A binder for this site has to cover a greasy surface while accommodating the charges around it. The target, a DUF721 domain-containing protein from a Saprospirales bacterium, presents a mostly helical face where methionines, leucines and other hydrophobic residues lie beside glutamates and a lysine.

Target sequence: MFHKKYNDRKISEVLDEFIQKNKRIQIHHELKLIQDAWKSEMGDMINGYTSKFFIKHGKLEITLTSAPLRAELSMSKPKVIKLLNEKIGYHIIKEIVLR

Starting nanobody: QVQLQESGGGLVQAGGSLRLSCAASGSIFRFYTFGWYRQAPGKEREFVAGITSDGSTDYADSVKGRFTISRDNAKNTVYLQMNSLKPEDTAVYYCAVAVGLPGGYRLSGEGYYDYWGQGTQVTVSS

Computed backbone of the complex, before any changes:
């Protein structure tokens, strides 16, 4: 007798899968907003030295391929946070880590 | 740390020209956005011109067509060419710098600049 496993799944398992998919969609949407704001506010040259964005719980991690640029921006984190959130229109970013 | 040194100010007759220079220290000059501001006695500091790291420019309405901002990344220097000078242009002119200020109104946003020079006096006689 084939296959009650798929049809006997608990509703809680289906709801959990749905919630996780929506969380991933939300994160991708937030990253798109952040990437667009970064290009707009920092310009094409600085954006060209930016290789990666990651965000979790309002902590934005940005990977920069220039150590001198990273050092300079590290001294201006509050300004960068303000510029990005204002451009996005939401207070998504609470802190920035530059790698 | 960025140090800025303005030069090129002085006394000039109305209708004349001056070129201001702003020499900037630092290894990442090409990432900097620069602004020129001016302050006449008893007045608030006002935006004159700005240039982004990508070379986009913006100007106060009072100087459009007369002033030109430019940059030379090889010399770590920003210039303000001031033509057709008027007595109303008399002020101390300041150079200011920030990283990543590409927008027009943000170029005029005084609070977005991180470092400021000491200023150079421009006096335009009638």
């Amino acid at each position: 007798m084939f296959h009650k496993k798929y049809n006997d799944r608990k509703i809680s398992e289906v709801l959990d899968e749905f919630i996780q998919k929506n969380k991933r969609i939300q994160i991708h949407h937030e990253l798109k907003l952040i990437q667009d704001a970064w290009k707009s506010e920092m310009g094409d040259m600085i954006n060209g030295y930016t290789s990666k964005f990651f965000i979790k719980h309002g902590k934005l991690e940005i990977t920069l391929t220039s150590a001198p640029l990273r050092a300079e921006l590290s001294m201006s984190k509050p300004k960068v946070i303000k510029l990005l959130n204002e451009k996005i229109g939401y207070h998504i970013i609470k802190e920035i880590v530059l790698r | 740390q960025v140090q800025l040194q303005e030069s090129g100010g002085g006394l000039v007759q109305a209708g004349g020209s001056l070129r201001l220079s702003c020499a900037a220290s630092g290894s990442i000059f090409r990432f900097y956005t620069f602004g020129w501001y001016r302050q006449a006695p008893g007045k608030e500091r006002e935006f004159v011109a700005g240039i982004t790291s990508d070379g986009s420019t913006d100007y106060a309405d009072s100087v459009k067509g007369r002033f030109t901002i430019s940059r030379d990344n090889a010399k770590n220097t920003v210039y303000l060419q001031m033509n057709s000078l008027k007595p109303e242009d008399t002020a101390v002119y300041y150079c200011a710098v920030a990283v990543g200020l590409p927008g027009g109104y943000r170029l005029s946003g005084e609070g977005y600049y991180d470092y400021w020079g000491q200023g150079t006096q421009v006096t335009v006689s009638s």

Residues are numbered sequentially along each chain, with no antibody numbering scheme. Nothing here is measured in a lab: structures and outcomes alike are computed.

At the start, the binder's CDR1 loop lies against target residues M45, I46, Y49, P68, L69 and E72. Its CDR3 touches the target's E41–G43 stretch, E72, L73, K79, L83 and E86. Each trial edits the running best and is compared with it.

## Trial 1: V99W

V99W, in CDR3, leaves computed binding about level and is not kept. The binder's valine rests against target E72 and L73, with a backbone hydrogen bond to K79. Tryptophan spreads further, adding M42, S76, V80 and L83. Nearby, binder L101 and Y112 gain backbone hydrogen bonds, but P102 loses its hold on target E41–G43. There is room for a large ring, though the gains and losses seem to cancel.

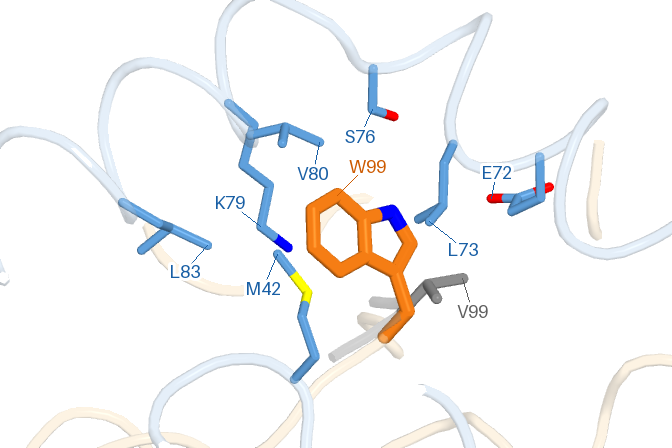
V99W beside target M42, E72, L73, S76, K79, V80 and L83, with the old side chain gray, the new one orange and target residues blue. Only one of the repeated predictions is pictured each time, with dashes for its possible hydrogen bonds; some don't hold up in repeat predictions, and the text doesn't count them.

## Trial 2: R106Y

R106Y is computed to be very unfavorable. This CDR3 arginine forms salt bridges with target E41 and E86 and leans on L83. Tyrosine could offer a hydrophobic surface, but it has no positive charge for the two glutamates. The model cannot place the variant reliably, and the missing salt bridges are a likely reason.

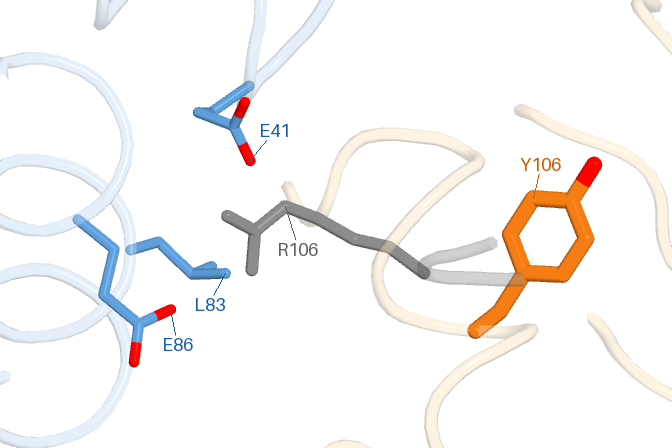
R106Y laid onto the earlier design's pose, near target E41, L83 and E86.

## Trial 3: L101F/R106E/Y112L

With L101F/R106E/Y112L, all in CDR3, computed binding goes down sharply. Binder L101 only grazes target E41, while Y112 lies against L83 and hydrogen bonds to E86. Leucine cannot make that side-chain bond, and glutamate at 106 would bring a negative charge between two others. No dependable pose emerges, and the three edits cannot be judged separately.

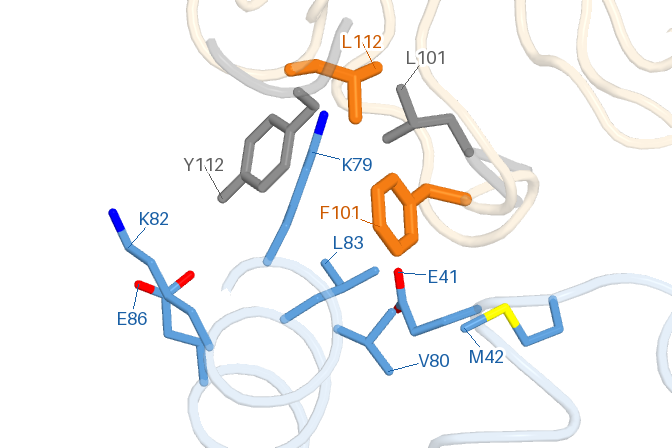
L101F and Y112L near target E41, M42, K79, V80, K82, L83 and E86.

## Trial 4: D54L

D54L, in CDR2, is far inferior by the score. The binder's aspartate sits close to target D44, so removing it should relieve a repulsion between like charges. Yet the model no longer settles on an arrangement for the complex. Leucine may be too greasy for this spot, but the contacts do not explain the loss.

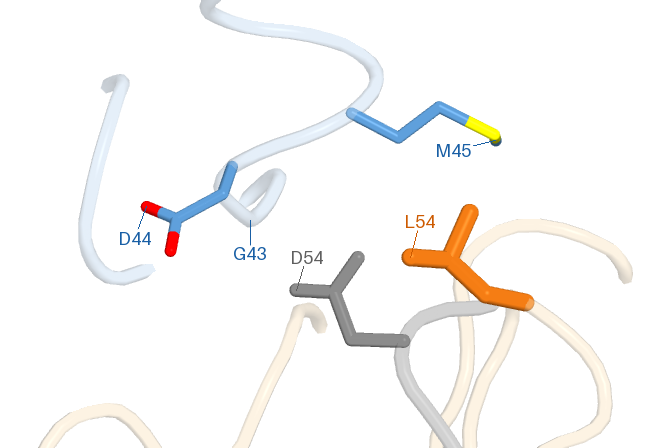
D54L near target G43, D44 and M45.

## Trial 5: I28E

The modelled interaction gets weaker with I28E. This CDR1 isoleucine nestles against target P68 and E72. Glutamate would replace a hydrophobic contact with a negative charge next to E72, a plausible mismatch, although the variant's placement is too uncertain to confirm it.

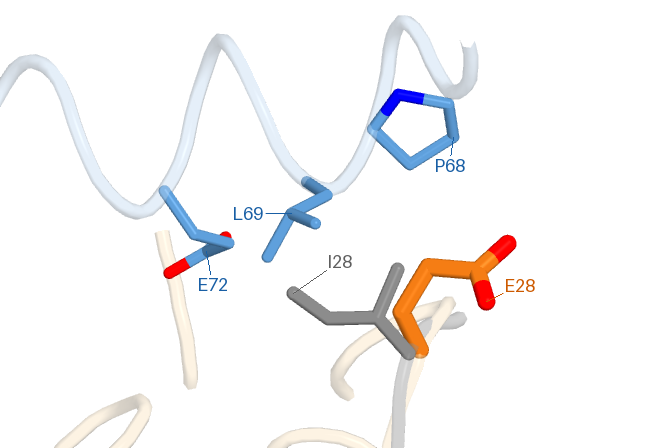
I28E near target P68, L69 and E72.

## Trial 6: R30V/D54K

R30V/D54K is computed to be strongly unfavorable. Binder R30, in CDR1, lies along target M45 and hydrogen bonds to Y49, and valine has neither the reach nor the polar tip for that job. Lysine at 54 might be expected to attract target D44, but there is no trustworthy pose to inspect. Either edit could be responsible, and the starting nanobody remains the running best.

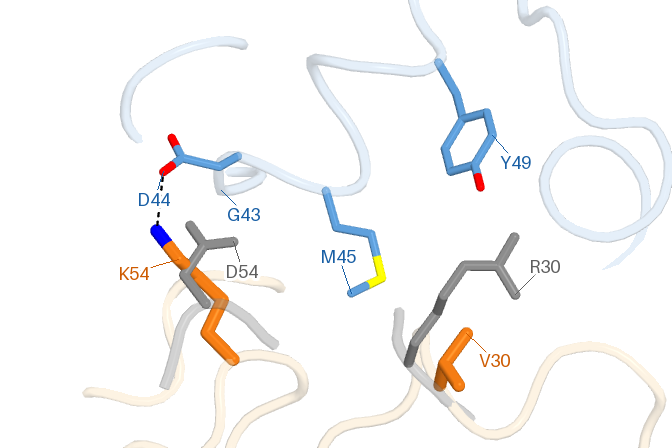
D54K and R30V near target G43, D44, M45 and Y49.

## Trial 7: R30K/L101Y/P102G

Computed binding goes up with R30K/L101Y/P102G, which becomes the running best. Lysine at binder position 30 keeps the hydrogen bond to target Y49 while giving up M45. In CDR3, Y101 now lies against target M42 and G43, and its backbone hydrogen bonds to the backbones of E41 and M42. G102 retains little of the proline's contact with that stretch. Binder Y112 also gains a backbone bond to target K79, while Y32 eases away from E72.

Trading a rigid proline for glycine may let the loop line up with the target's main chain, but no edit here can take the credit alone.

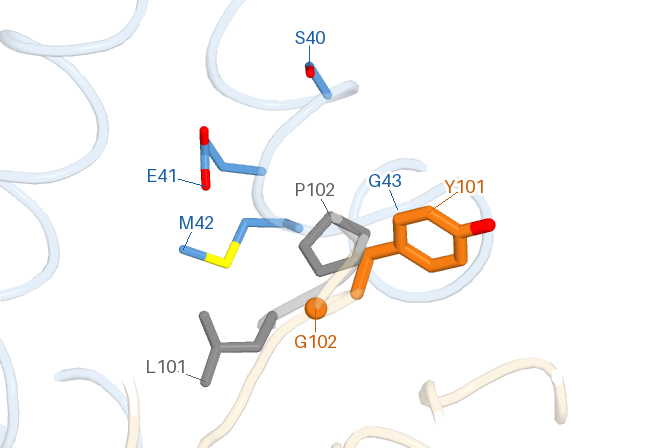
L101Y and P102G beside target S40, E41, M42 and G43.

## Trial 8: Y32N

Y32N makes the modelled interaction much weaker. In the running best, this CDR1 tyrosine merely brushes target E72, yet with asparagine the model loses confidence in the pose. So faint a contact does not account for so large a drop. An effect on the binder's own loop shape is possible.

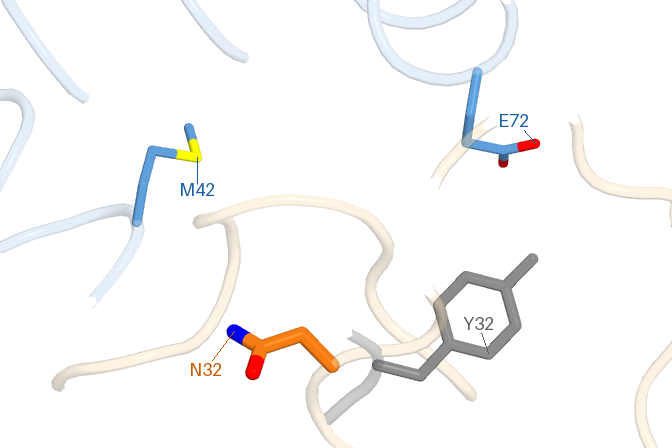
Y32N laid onto the earlier design's pose, near target M42 and E72.

## Trial 9: I28M/R106E

I28M/R106E is far inferior by the score. Methionine keeps binder position 28 hydrophobic, in principle suitable for target P68, while glutamate reverses the charge that bridges target E41 and E86. The variant cannot be positioned with confidence. The charge reversal is the likelier culprit, given the result with R106Y, but methionine's own effect is unknown.

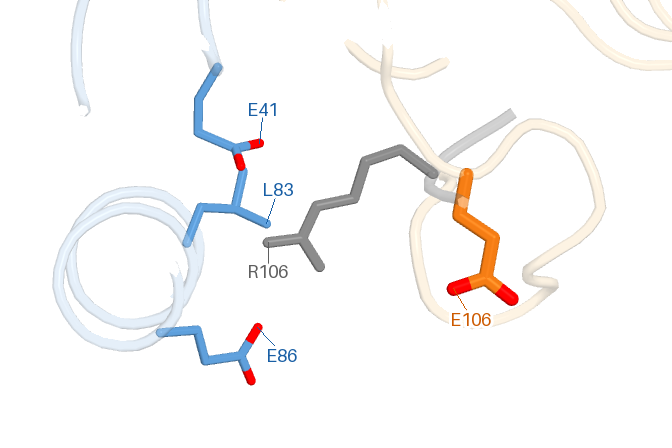
R106E laid onto the earlier design's pose, near target E41, L83 and E86.

## Trial 10: G100I/R106E/Y112S

Computed binding goes down with G100I/R106E/Y112S, three CDR3 edits. Where glycine hardly meets the target, I100 reaches M42, L73 and L83 and makes a backbone hydrogen bond to K79. However, E106 holds no stable contact, and S112 keeps its backbone bond to K79 but loses the tyrosine's packing on K79 and L83.

The pose also shifts: binder V99 leaves target L73, and Y101 loses both its backbone bond to E41 and its contact with G43. The new hydrophobic contacts apparently fail to repay these losses.

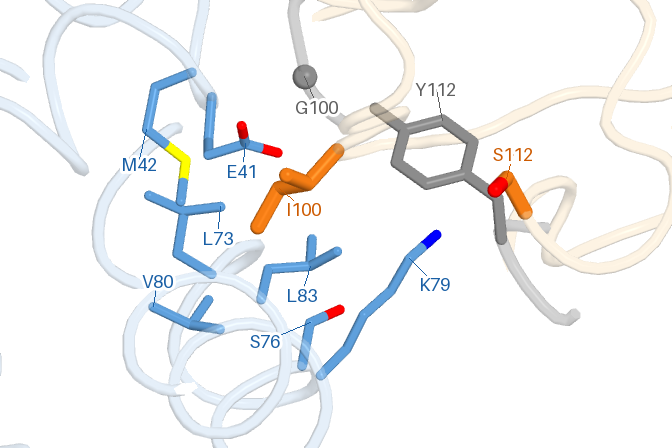
G100I and Y112S near target E41, M42, L73, S76, K79, V80 and L83.

## Trial 11: F31I/Y32L/S53P

F31I/Y32L/S53P is computed to be unfavorable. Binder F31, in CDR1, sits among target M45, I46, Y49 and L69. Isoleucine keeps three of these partners but misses Y49, and binder K30 loses its hydrogen bond to Y49 too. L32 makes no lasting contact, and P53 in CDR2 only skims M45, as serine does. Losing both links to Y49 is a plausible cause, though the edits are not separated.

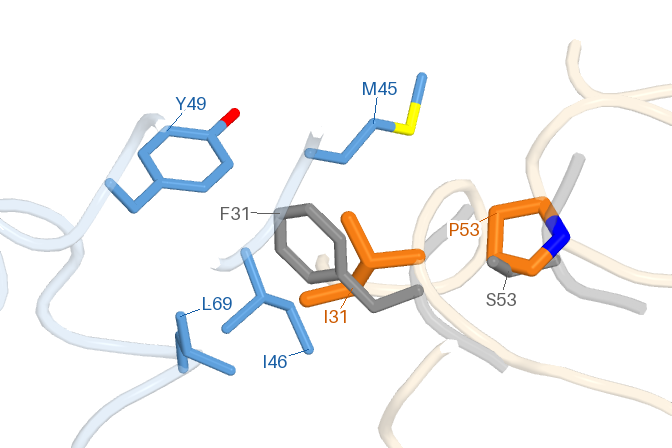
F31I and S53P near target M45, I46, Y49 and L69.

## Trial 12: F31N

With F31N alone, the modelled interaction gets far weaker, and no reliable pose remains. Asparagine is small and polar, a poor substitute for a ring surrounded by target M45, I46, Y49 and L69. Since isoleucine holds most of that patch in the previous trial, hydrophobic bulk seems to matter here.

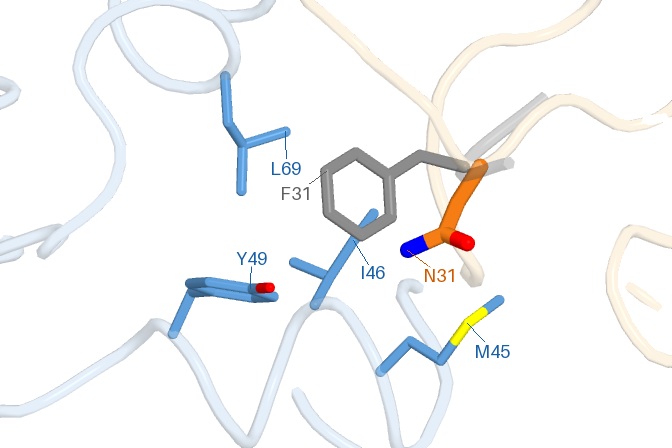
F31N laid onto the earlier design's pose, near target M45, I46, Y49 and L69.

## Trial 13: K30R/G100L

Computed binding goes down steeply with K30R/G100L. The restored arginine touches target M45 but lacks the lysine's hydrogen bond to Y49. L100 reaches target L73, S76, K79 and V80, while its neighbor Y101 loses the backbone bond to E41. That bond also disappears in the variant carrying G100I, which suggests that bulk at 100 disturbs the loop, although neither substitution is tested alone.

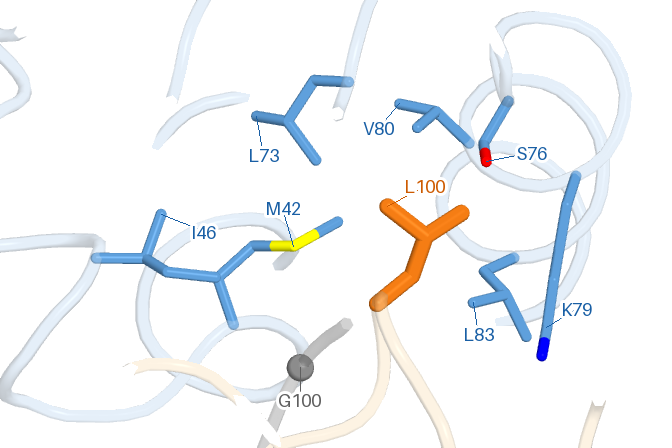
G100L near target M42, I46, L73, S76, K79, V80 and L83.

## Trial 14: D54N/D58N

D54N/D58N is superior by the score and becomes the running best. Neither CDR2 position has a persistent target contact before or after, so direct contacts do not explain the gain. Removing two negative charges may ease long-range repulsion from an acidic site. Charge at 54 cannot be the whole story, since D54L also removes it and fares badly. Asparagine, unlike leucine, preserves the aspartate's size and polarity.

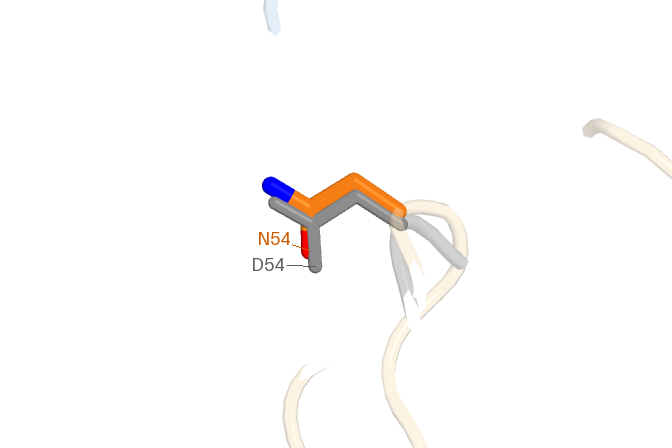
D54N, with no target residue close enough to be drawn.

## Trial 15: Y32Q

The modelled interaction gets stronger with Y32Q, and the edit joins the running best. The binder's tyrosine has only a glancing contact with target E72, and glutamine has no consistent one, so the reason is unclear. Asparagine, just one carbon shorter, is computed to be very unfavorable here, albeit before the CDR2 edits. A simple preference for polar side chains would not fit both results.

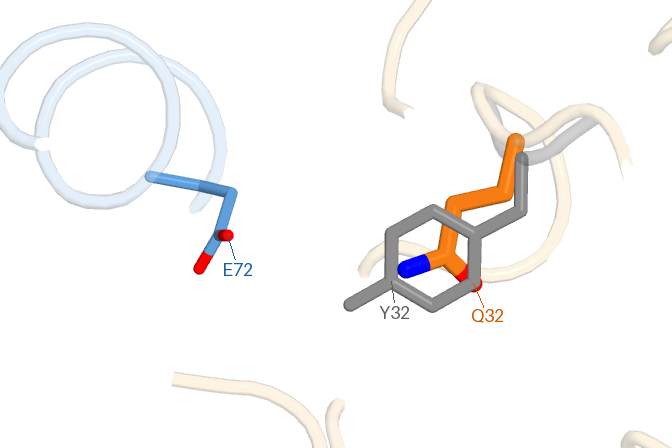
Y32Q near target E72.

## Trial 16: Y101D

Y101D is computed to be roughly neutral and is not carried forward. Aspartate keeps both backbone hydrogen bonds to target E41 and M42, along with the contacts to M42 and G43. Binder G102 and G103 add backbone bonds to target E41 and S40, and F31 reaches S66, without a net benefit. That such different side chains do equally well suggests that position 101 works mainly through its backbone.

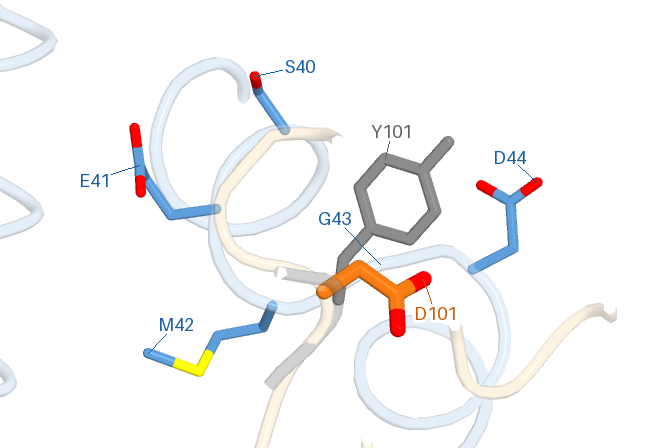
Y101D beside target S40, E41, M42, G43 and D44.

## What the target wants

The best design overall comes from trial 15 and carries R30K/Y32Q/D54N/D58N/L101Y/P102G. It is far superior to the start by the score, and its predicted interface is moderately confident.

Final nanobody: QVQLQESGGGLVQAGGSLRLSCAASGSIFKFQTFGWYRQAPGKEREFVAGITSNGSTNYADSVKGRFTISRDNAKNTVYLQMNSLKPEDTAVYYCAVAVGYGGGYRLSGEGYYDYWGQGTQVTVSS

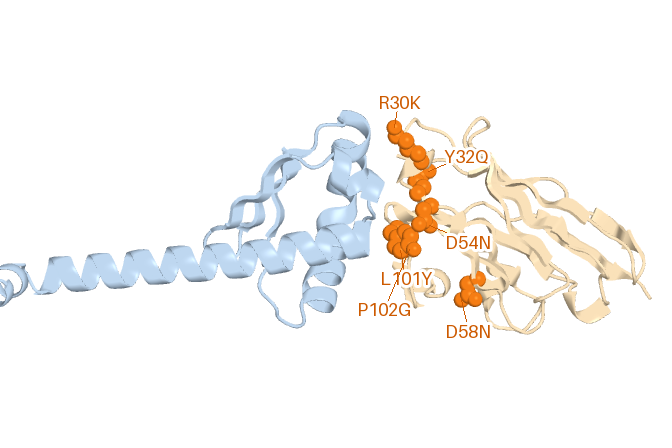
The final complex, with the target pale blue, the binder pale orange and side chains that differ from the start as orange spheres.

In CDR1, the predictions favor a large hydrophobic side chain at binder position 31, with phenylalanine covering target M45, I46, Y49 and L69. They also favor a hydrophobic residue at 28, against P68 and E72, and a long hydrogen bond donor such as lysine at 30, facing Y49.

In CDR3, they favor arginine at 106 between target E41 and E86, as every variant that replaces it is computed to be unfavorable. They also favor a loop that pairs the backbone of 101 with target E41 and M42, seen here with glycines at 100 and 102. Binder V99 covers target L73, Y112 and D114 engage K79, and Y115 hydrogen bonds to E72, though the last two positions are untested.

The predictions argue against negative charge at 28 or 106, a small polar residue at 31, leucine at 54 and, less certainly, bulk at 100. They favor glutamine at 32 and the asparagine pair at 54 and 58, for reasons that the contacts leave open.